Side-chain swaps in a nanobody against a Paenibacillus DUF2383 protein

The target is a DUF2383 domain-containing protein from Paenibacillus: MLVFMKANLEKYILFLHELKLESKDSRVRSRFKKVLVEHYQQFQEEMHELKEQHMLKNEDGSFVMRNRAMVPRDVHKLQHELQELLEEKVLIEATGERLPTLQGINQILQQCTLQLEGETADVYDELCEQFEQYTE

The starting nanobody, numbered sequentially along its chain, is: QWQLVESGGGLVQAGGSLRLSCTASGFNLRYYEMGWYRQTAGNEREWVAFINTDGSTNYADSVKGRFTISRDNAKNTVYLQMNSLKPEDTAVYYCAAYQPLLNFLYWGQGTPVTVSS

The two are predicted to dock like this:
């Protein structure tokens, strides 16, 4: 089972998107990337709901703006709930039809020859830790 | 209580250096884009420097080459190294945390910097 923090979904999607792969491996990458994108879209909807719940609005429904930024009703409550949402986990099960895709991602990551540094190297390491269990 | 606290300000001679620090308590800076702003009396706050979550940086033209922003997420802290200071750098310097998905900006309390000629 894969476990991703919602705050990290975008960086994993971008890493996978930018991999240069032969056609077979590229289709495998695209299948898994789609799973992450669907979760990321749901996360973006949850962020929108958080904004609607916590930010002050004018009578016409527009957001109150001060210094070019939205104004929360209670900054501490917003920050607490924001942190909880950002740190929420997405669980991706390795059942049935999905298992071959996960095994394919593991193989792609094991065969990766990129020279990596900084945050990109951290992203690669995190993905490898998640996928290394999915051997053939 | 959740807050941003700036430190490292003070009085310095022109040509000198200062290092400002901004430490968050109660929330995690790694989820925020971080910036430094400065303000003189009677004026709006002026953007100085910005550091994204991926470590990429951007600077106002007036400080480029003299100031360096950096972050240490493990210490929940952002820094502004200010070199070759000029009297026009005199201002109150504010740390800010920006959450772009919410268009939310959270300000520190400010630290004064005075550059004498």
């Amino acid at each position: 089972m894969l476990v991703f923090m919602k705050a990290n979904l975008e960086k994993y999607i971008l890493f996978l998107h930018e991999l240069k792969l032969e056609s077979k491996d590229s289709r495998v990458r695209s299948r898994f990337k789609k799973v992450l994108v669907e979760h990321y879209q749901q996360f973006q909807e949850e962020m929108h709901e958080l904004k609607e719940q916590h930010m002050l609005k004018n009578e016409d429904g527009s957001f109150v703006m001060r210094n070019r930024a939205m104004v929360p009703r209670d900054v501490h409550k917003l920050q607490h709930e924001l942190q909880e949402l950002l740190e929420e986990k997405v669980l991706i099960e390795a059942t049935g039809e999905r298992l071959p895709t996960l095994q394919g991602i593991n193989q792609i990551l094991q065969q990766c020859t990129l020279q990596l540094e900084g945050e990109t190297a951290d992203v690669y390491d995190e993905l490898c830790e998640q996928f290394e269990q999915y051997t053939e | 209580q959740w807050q941003l606290v700036e430190s490292g300000g003070g009085l310095v001679q022109a040509g000198g250096s200062l290092r400002l620090s901004c430490t968050a308590s109660g929330f995690n800076l790694r989820y925020y884009e971080m910036g430094w702003y400065r303000q003189t009396a009677g004026n709006e706050r002026e953007w100085v420097a910005f550091i994204n979550t991926d470590g990429s940086t951007n600077y106002a033209d007036s400080v480029k080459g003299r100031f360096t922003i950096s972050r240490d997420n493990a210490k929940n802290t952002v820094y502004l190294q200010m070199n070759s200071l000029k009297p026009e750098d005199t201002a109150v310097y504010y740390c800010a945390a920006y959450q772009p998905l919410l268009n939310f900006l959270y300000w520190g309390q400010g630290t004064p910097v005075t550059v004498s000629s």

Nothing here has been measured at the bench; the structures and the effects on binding are all computer predictions.

The first step swaps the nanobody's Leu101 to Ser in the CDR3 loop, where the leucine rests against the target's Phe43 and Met47. Does the variant gain or lose affinity? It is predicted to lose affinity, and no reliable pose emerges. Serine is probably too small and polar to cover these greasy side chains. The starting design remains the template, the best so far and the one each swap is made on.

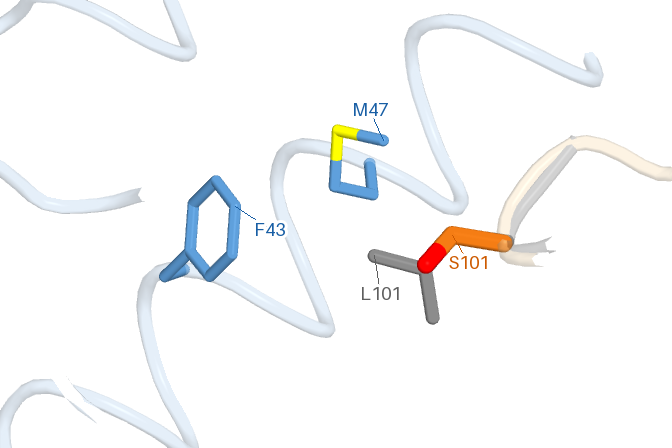
Leu101 to Ser, with the old side chain in gray, the new one in orange and the target's Phe43 and Met47 in blue. Dashes in these pictures mark polar contacts in a single prediction; some don't hold up in repeat predictions, and the text doesn't count them.

Next door, the binder's Leu102 sits among the target's Met47, Lys51, Met55, Leu78 and Leu82. Does Leu102 to Tyr favor binding or disfavor it? It disfavors it in the prediction, so the template stays. The new contacts are uncertain, but a large ring with a polar tip may fit poorly in this mostly hydrophobic pocket.

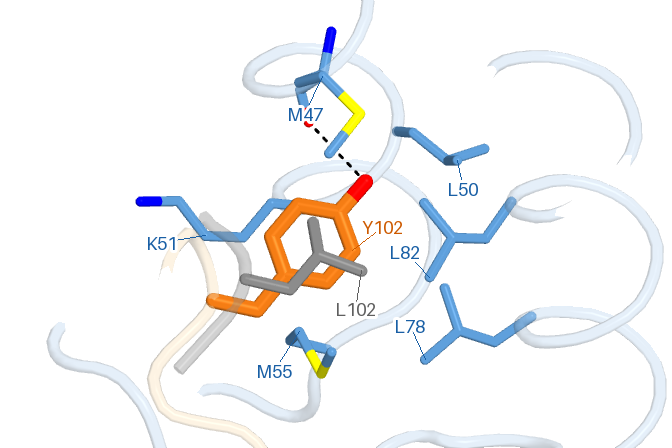
Leu102 to Tyr among the target's Met47, Lys51, Met55, Leu78 and Leu82.

In CDR1, the binder's Tyr31 lies against the target's Met5, Ala7, Leu86 and Glu87, and hydrogen-bonds to that glutamate. Does binding get worse or better with Tyr31 to Asn? Most likely neither, as modelled, and the swap is not kept. The asparagine makes no lasting contact, and the binder's Trp2 leaves the target's His76. New packing may compensate: the binder's Gln99, Leu105 and Tyr106 meet the target's Leu82, Ala69 and Gln79, respectively.

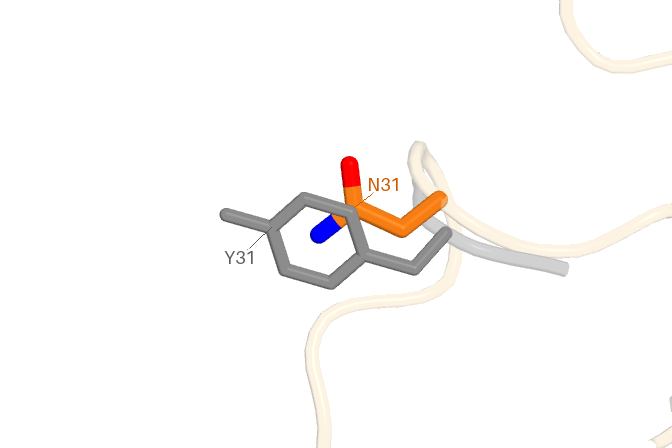
Tyr31 to Asn, with the old binder laid onto the new pose and no target residue near enough to draw.

The next step pairs Leu102 to Glu, in the pocket around the target's Met47, with Tyr106 to Thr, at a CDR3 position touching the target's Val75. Does the pair improve or worsen binding? It worsens predicted binding greatly and is dropped. No dependable pose is found. Burying a charge among hydrophobic residues is a likely cost, though the threonine's share cannot be separated out.

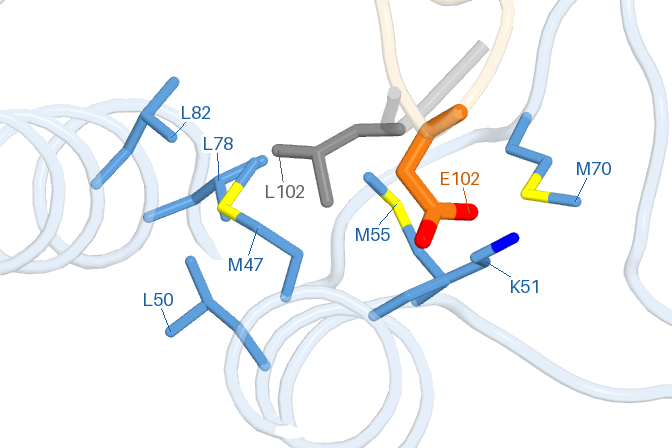
Leu102 to Glu, laid onto the template's pose, with the target's Met47, Lys51, Met55 and Leu82.

The binder's Phe27, in CDR1, only grazes the target's Gln79 and Gln83. Does Phe27 to His gain or lose affinity? Neither; computed affinity is about the same, and phenylalanine stays. The histidine settles against Gln79, which suggests that this polar edge accepts either ring.

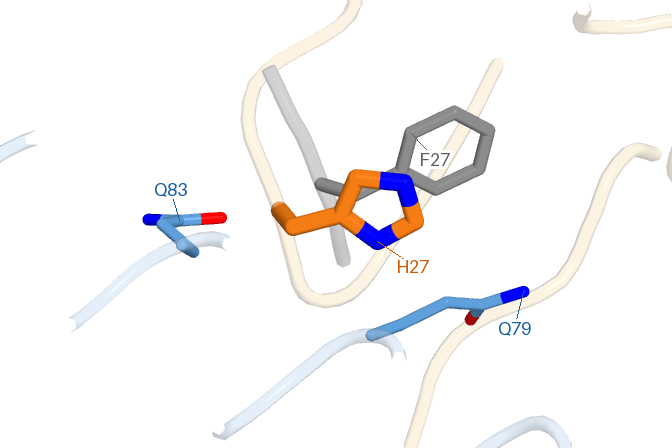
Phe27 to His beside the target's Gln79 and Gln83.

Back in CDR3, the binder's Phe104 nestles among the target's Met55, Pro72, Val75, Leu78 and Gln79. Does Phe104 to Ser favor binding or disfavor it? It is predicted to disfavor it strongly, and the template is unchanged. The variant cannot be placed with confidence. Serine presumably leaves bare the broad, largely nonpolar surface that the ring covers.

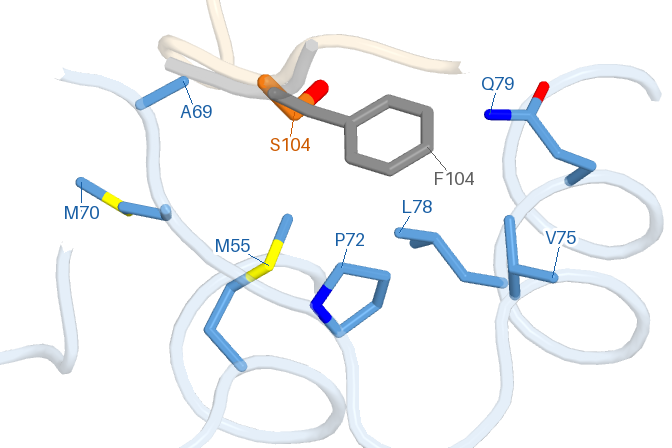
Phe104 to Ser with the target's Met55, Pro72, Val75, Leu78 and Gln79.

Swapping the binder's Phe104 to Gly removes the side chain from that same patch altogether. Does binding get worse or better? Worse, by the prediction, so phenylalanine stays. Again there is no trustworthy pose. Lost ring packing would account for both glycine and serine, although it does not explain why serine fares worse.

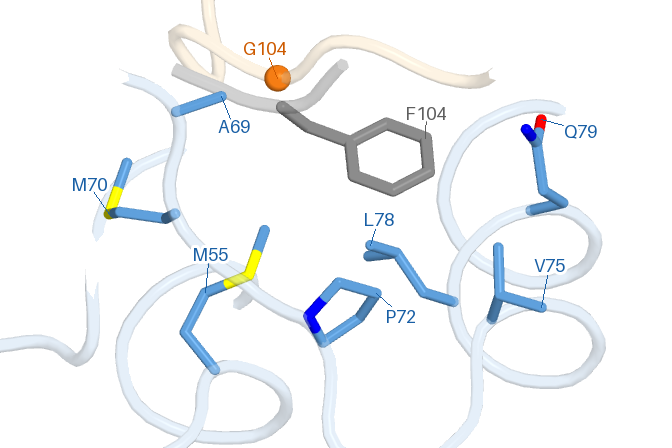
Phe104 to Gly with the target's Met55, Pro72, Val75, Leu78 and Gln79.

Now Tyr31 to Trp comes with Leu102 to Trp, enlarging the binder's side chains that touch the target's Ala7 and Leu86 region and its Met47 pocket. Does this improve or worsen binding? It worsens modelled binding sharply and is set aside. No clear pose results. Crowding at 102 would fit the earlier tyrosine result, but either tryptophan could contribute.

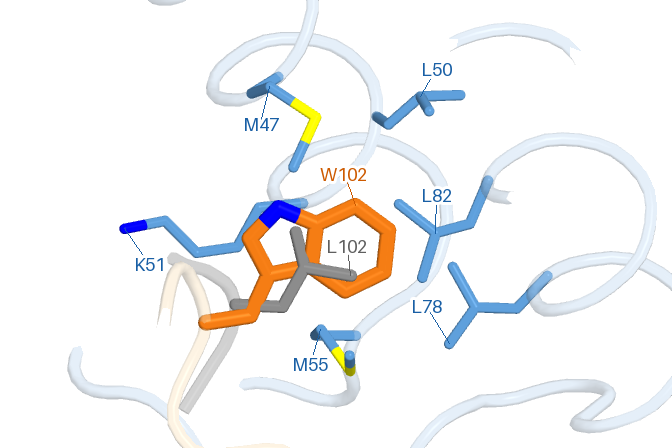
Leu102 to Trp among the target's Met47, Leu50, Met55, Leu78 and Leu82.

At the end of CDR3, Leu105 brushes the target's Ala69, while Tyr106 leans on the target's Val75. Does Leu105 to His with Tyr106 to Pro gain or lose affinity? Neither; expected affinity hardly moves, and the template stands. The histidine packs against Ala69 and the proline finds no steady partner. The binder's Tyr31 also loses its hydrogen bond to the target's Glu87, and its Leu102 parts from the target's Leu78. These contacts may be dispensable, or offset by the histidine.

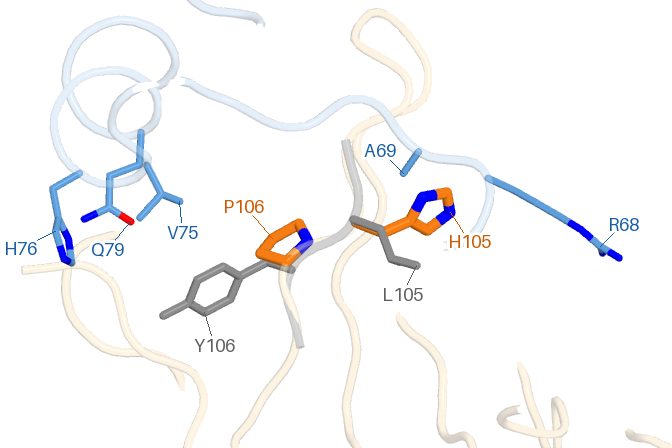
Leu105 to His and Tyr106 to Pro near the target's Ala69, Val75 and Gln79.

The binder's Asn103 touches the target's Met70, and their backbones share a hydrogen bond. Does Asn103 to Val, together with Leu102 to Trp in the neighboring pocket, favor binding or disfavor it? It heavily disfavors predicted binding, and neither swap is kept. The pose is unresolved. Both variants with Trp102 fare badly, which points toward excess bulk, though tryptophan is never tested alone.

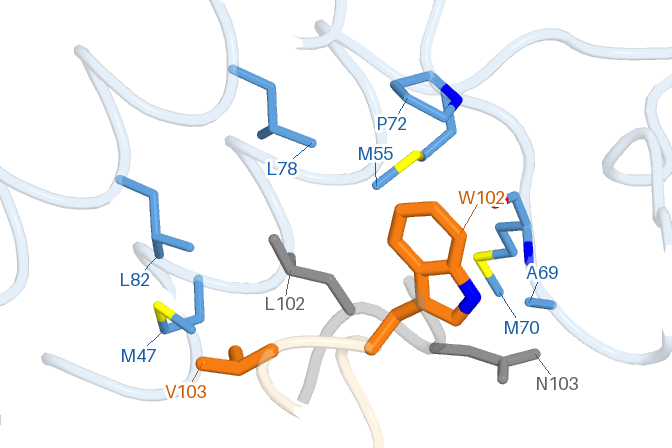
Leu102 to Trp and Asn103 to Val with the target's Met47, Met55, Met70 and Leu78.

The following step combines Asn28 to Asp, where CDR1 skims the target's Gln83 and Glu87, with Leu102 to Ile in the target's Met47 pocket. Does binding get worse or better? Better, according to the prediction, and this becomes the template. Asp28 only skims Gln83, while Ile102 keeps the target's Met47, Lys51, Leu78 and Leu82 but not Met55. The binder's Trp2 leaves the target's His76, and its Tyr31 loses the hydrogen bond to Glu87. These contacts do not explain the gain, and neither swap can take sole credit.

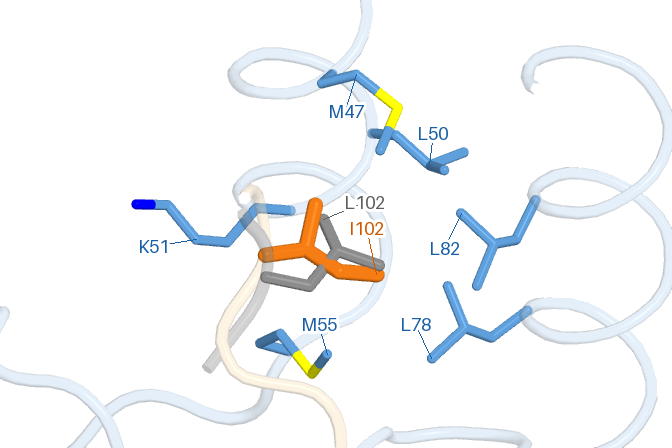
Leu102 to Ile among the target's Met47, Lys51, Met55, Leu78 and Leu82.

In this template, Tyr31 touches the target's Ala7 and Leu86, and its CDR1 neighbor Tyr32 touches the target's Leu82 and Leu86. Does Tyr31 to Asn with Tyr32 to Ile improve or worsen binding? It worsens computed binding by a wide margin and is discarded. No convincing pose remains. Since Asn31 alone is tolerated in the starting design, suspicion falls on losing the ring at 32, or both rings at once.

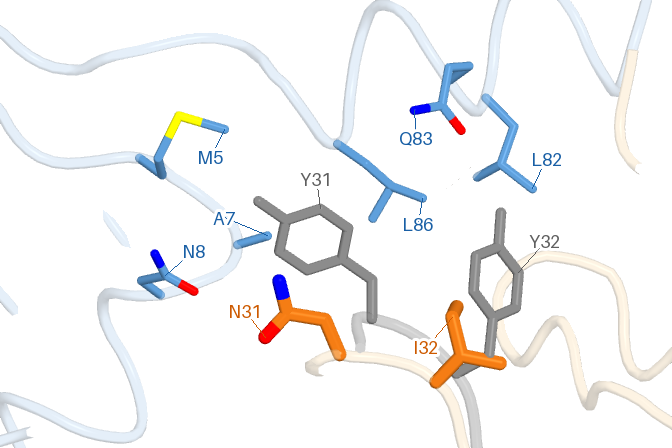
Tyr31 to Asn and Tyr32 to Ile, laid onto the template's pose, with the target's Ala7, Leu82 and Leu86.

The template's Asp28 and Tyr106 make only glancing contact with the target's Gln83 and Gln79, respectively. Does Asp28 to Pro with Tyr106 to Ser gain or lose affinity? Neither; predicted affinity holds roughly level, and the template is retained. Pro28 grazes the target's Gln83 and Glu87, and Ser106 grazes Gln79. Both positions seem too peripheral to matter much.

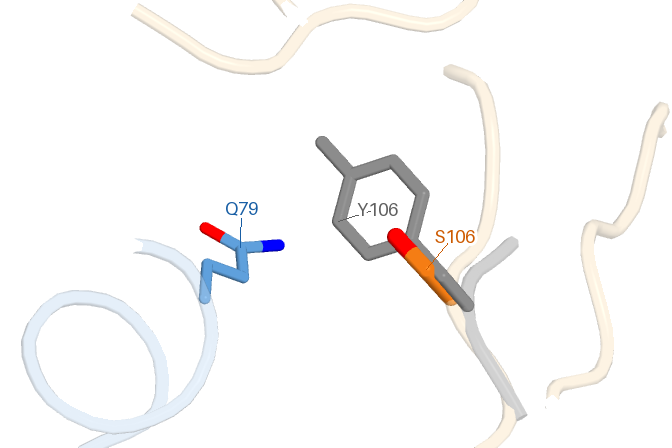
Tyr106 to Ser beside the target's Gln79.

Swapping the binder's Tyr32 to Phe removes just the hydroxyl from the ring lying on the target's Leu82 and Leu86. Does that favor binding or disfavor it? It favors it, as modelled, and Phe32 joins the template. The ring touches the same leucines as before. A wholly nonpolar side chain probably suits them better, since a hydroxyl is costly to shield from water without a hydrogen-bond partner.

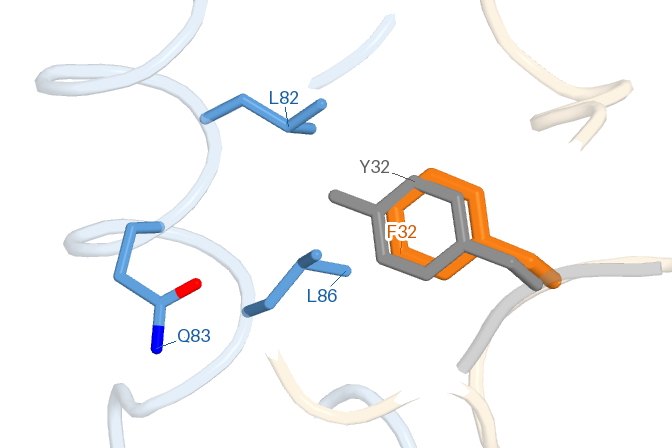
Tyr32 to Phe with the target's Leu82, Gln83 and Leu86.

In CDR3, Leu101 still rests on the target's Phe43 and Met47, and Phe104 on the target's Met55, Pro72, Val75 and Leu78. Does binding get worse or better with Leu101 to Met and Phe104 to Tyr? Better, the prediction says, and both are carried forward. Met101 adds the target's Gln44 to its contacts. Tyr104 trades Val75 for packing and a hydrogen bond with the target's Gln79, and the binder's Ile102 now reaches the target's Leu50. Methionine's reach and tyrosine's partnered hydroxyl may both help, but their effects cannot be separated.

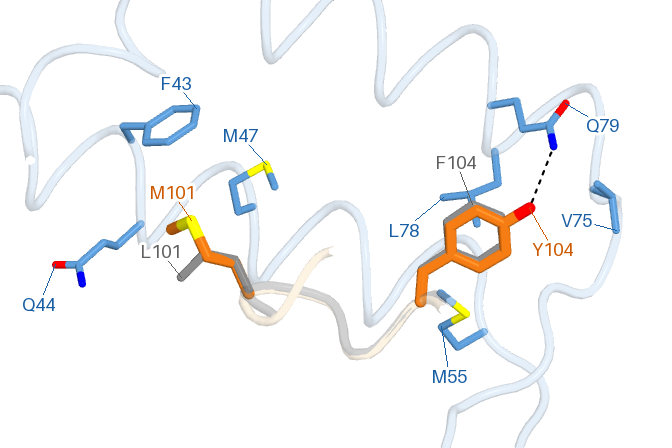
Leu101 to Met and Phe104 to Tyr with the target's Phe43, Gln44, Met47, Met55 and Gln79.

The template's Asp28 lightly touches the target's Gln83, while its Tyr31 covers the target's Met5, Ala7 and Leu86. Does Asp28 to Asn with Tyr31 to Asn improve or worsen binding? Neither; the computed effect looks neutral, so the template stays. Asn28 has no stable contact, and Asn31 keeps only Leu86. The binder's Trp2 leaves the target's Leu82, and its Arg71 loses a salt bridge to the target's Glu119. A new hydrogen bond from the backbone of the binder's Gly26 to Gln83 may partly compensate.

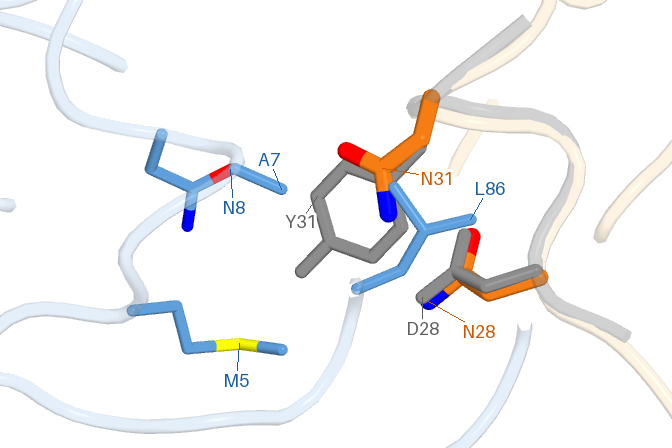
Asp28 to Asn and Tyr31 to Asn with the target's Met5, Ala7, Asn8 and Leu86.

The binder's Ile102 contacts the target's Met47, Leu50, Lys51, Met55 and Leu82, and its Tyr104 lies on the target's Met55, Pro72 and Leu78 while bonding to Gln79. Does Ile102 to Thr with Tyr104 to Phe gain or lose affinity? It is expected to lose affinity and is not kept. Thr102 holds only Met47, and Phe104 packs without the hydrogen bond. The binder's Asn103 gains a hydrogen bond to Lys51 but loses its backbone bond to the target's Met70. An underfilled pocket and the lost bonds plausibly share the blame.

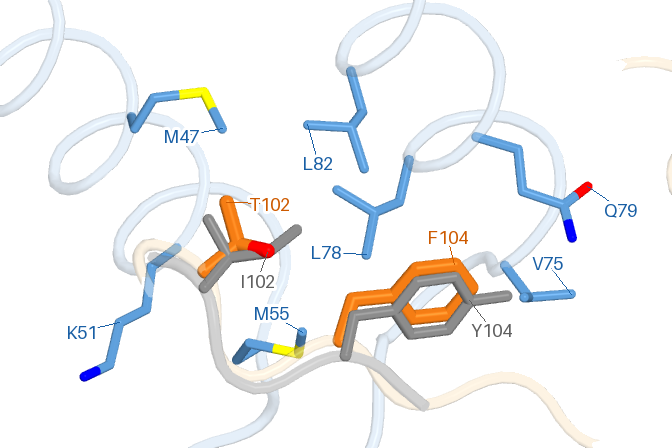
Ile102 to Thr and Tyr104 to Phe with the target's Met47, Lys51, Met55, Leu78 and Gln79.

The best design overall carries Asn28 to Asp, Tyr32 to Phe, Leu101 to Met, Leu102 to Ile and Phe104 to Tyr. It has a confidently modelled interface and is predicted to bind far better than the start: QWQLVESGGGLVQAGGSLRLSCTASGFDLRYFEMGWYRQTAGNEREWVAFINTDGSTNYADSVKGRFTISRDNAKNTVYLQMNSLKPEDTAVYYCAAYQPMINYLYWGQGTPVTVSS

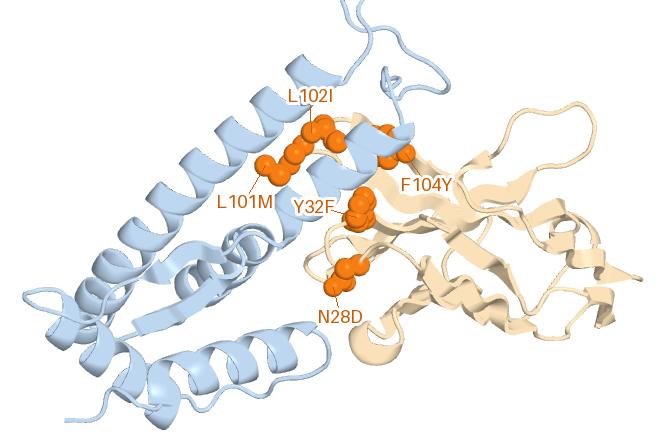
The whole final complex, with the target pale blue, the binder pale orange and the side chains that differ from the start as orange spheres.

Against this target, the predictions favor a CDR3 that fills a largely hydrophobic, mostly helical surface. Binder position 101 suits a long nonpolar side chain over the target's Phe43 and Met47. Position 102 suits a medium-sized aliphatic one, isoleucine in the best design, between the target's Met47, Met55 and Leu82. The backbone at 103 pairs with the target's Met70, and 104 calls for an aromatic ring, with tyrosine able to bond to the target's Gln79. In CDR1, phenylalanine at 32, against the target's Leu82 and Leu86, is the only gain traced to a single swap.

Binder positions 27, 28, 31, 105 and 106 look more forgiving. The predictions argue against tiny side chains at 101 or 104 and a bulky ring at 102. Less directly, through paired swaps, they also warn against a charged or small polar residue at 102 and against removing the rings at 31 and 32 together.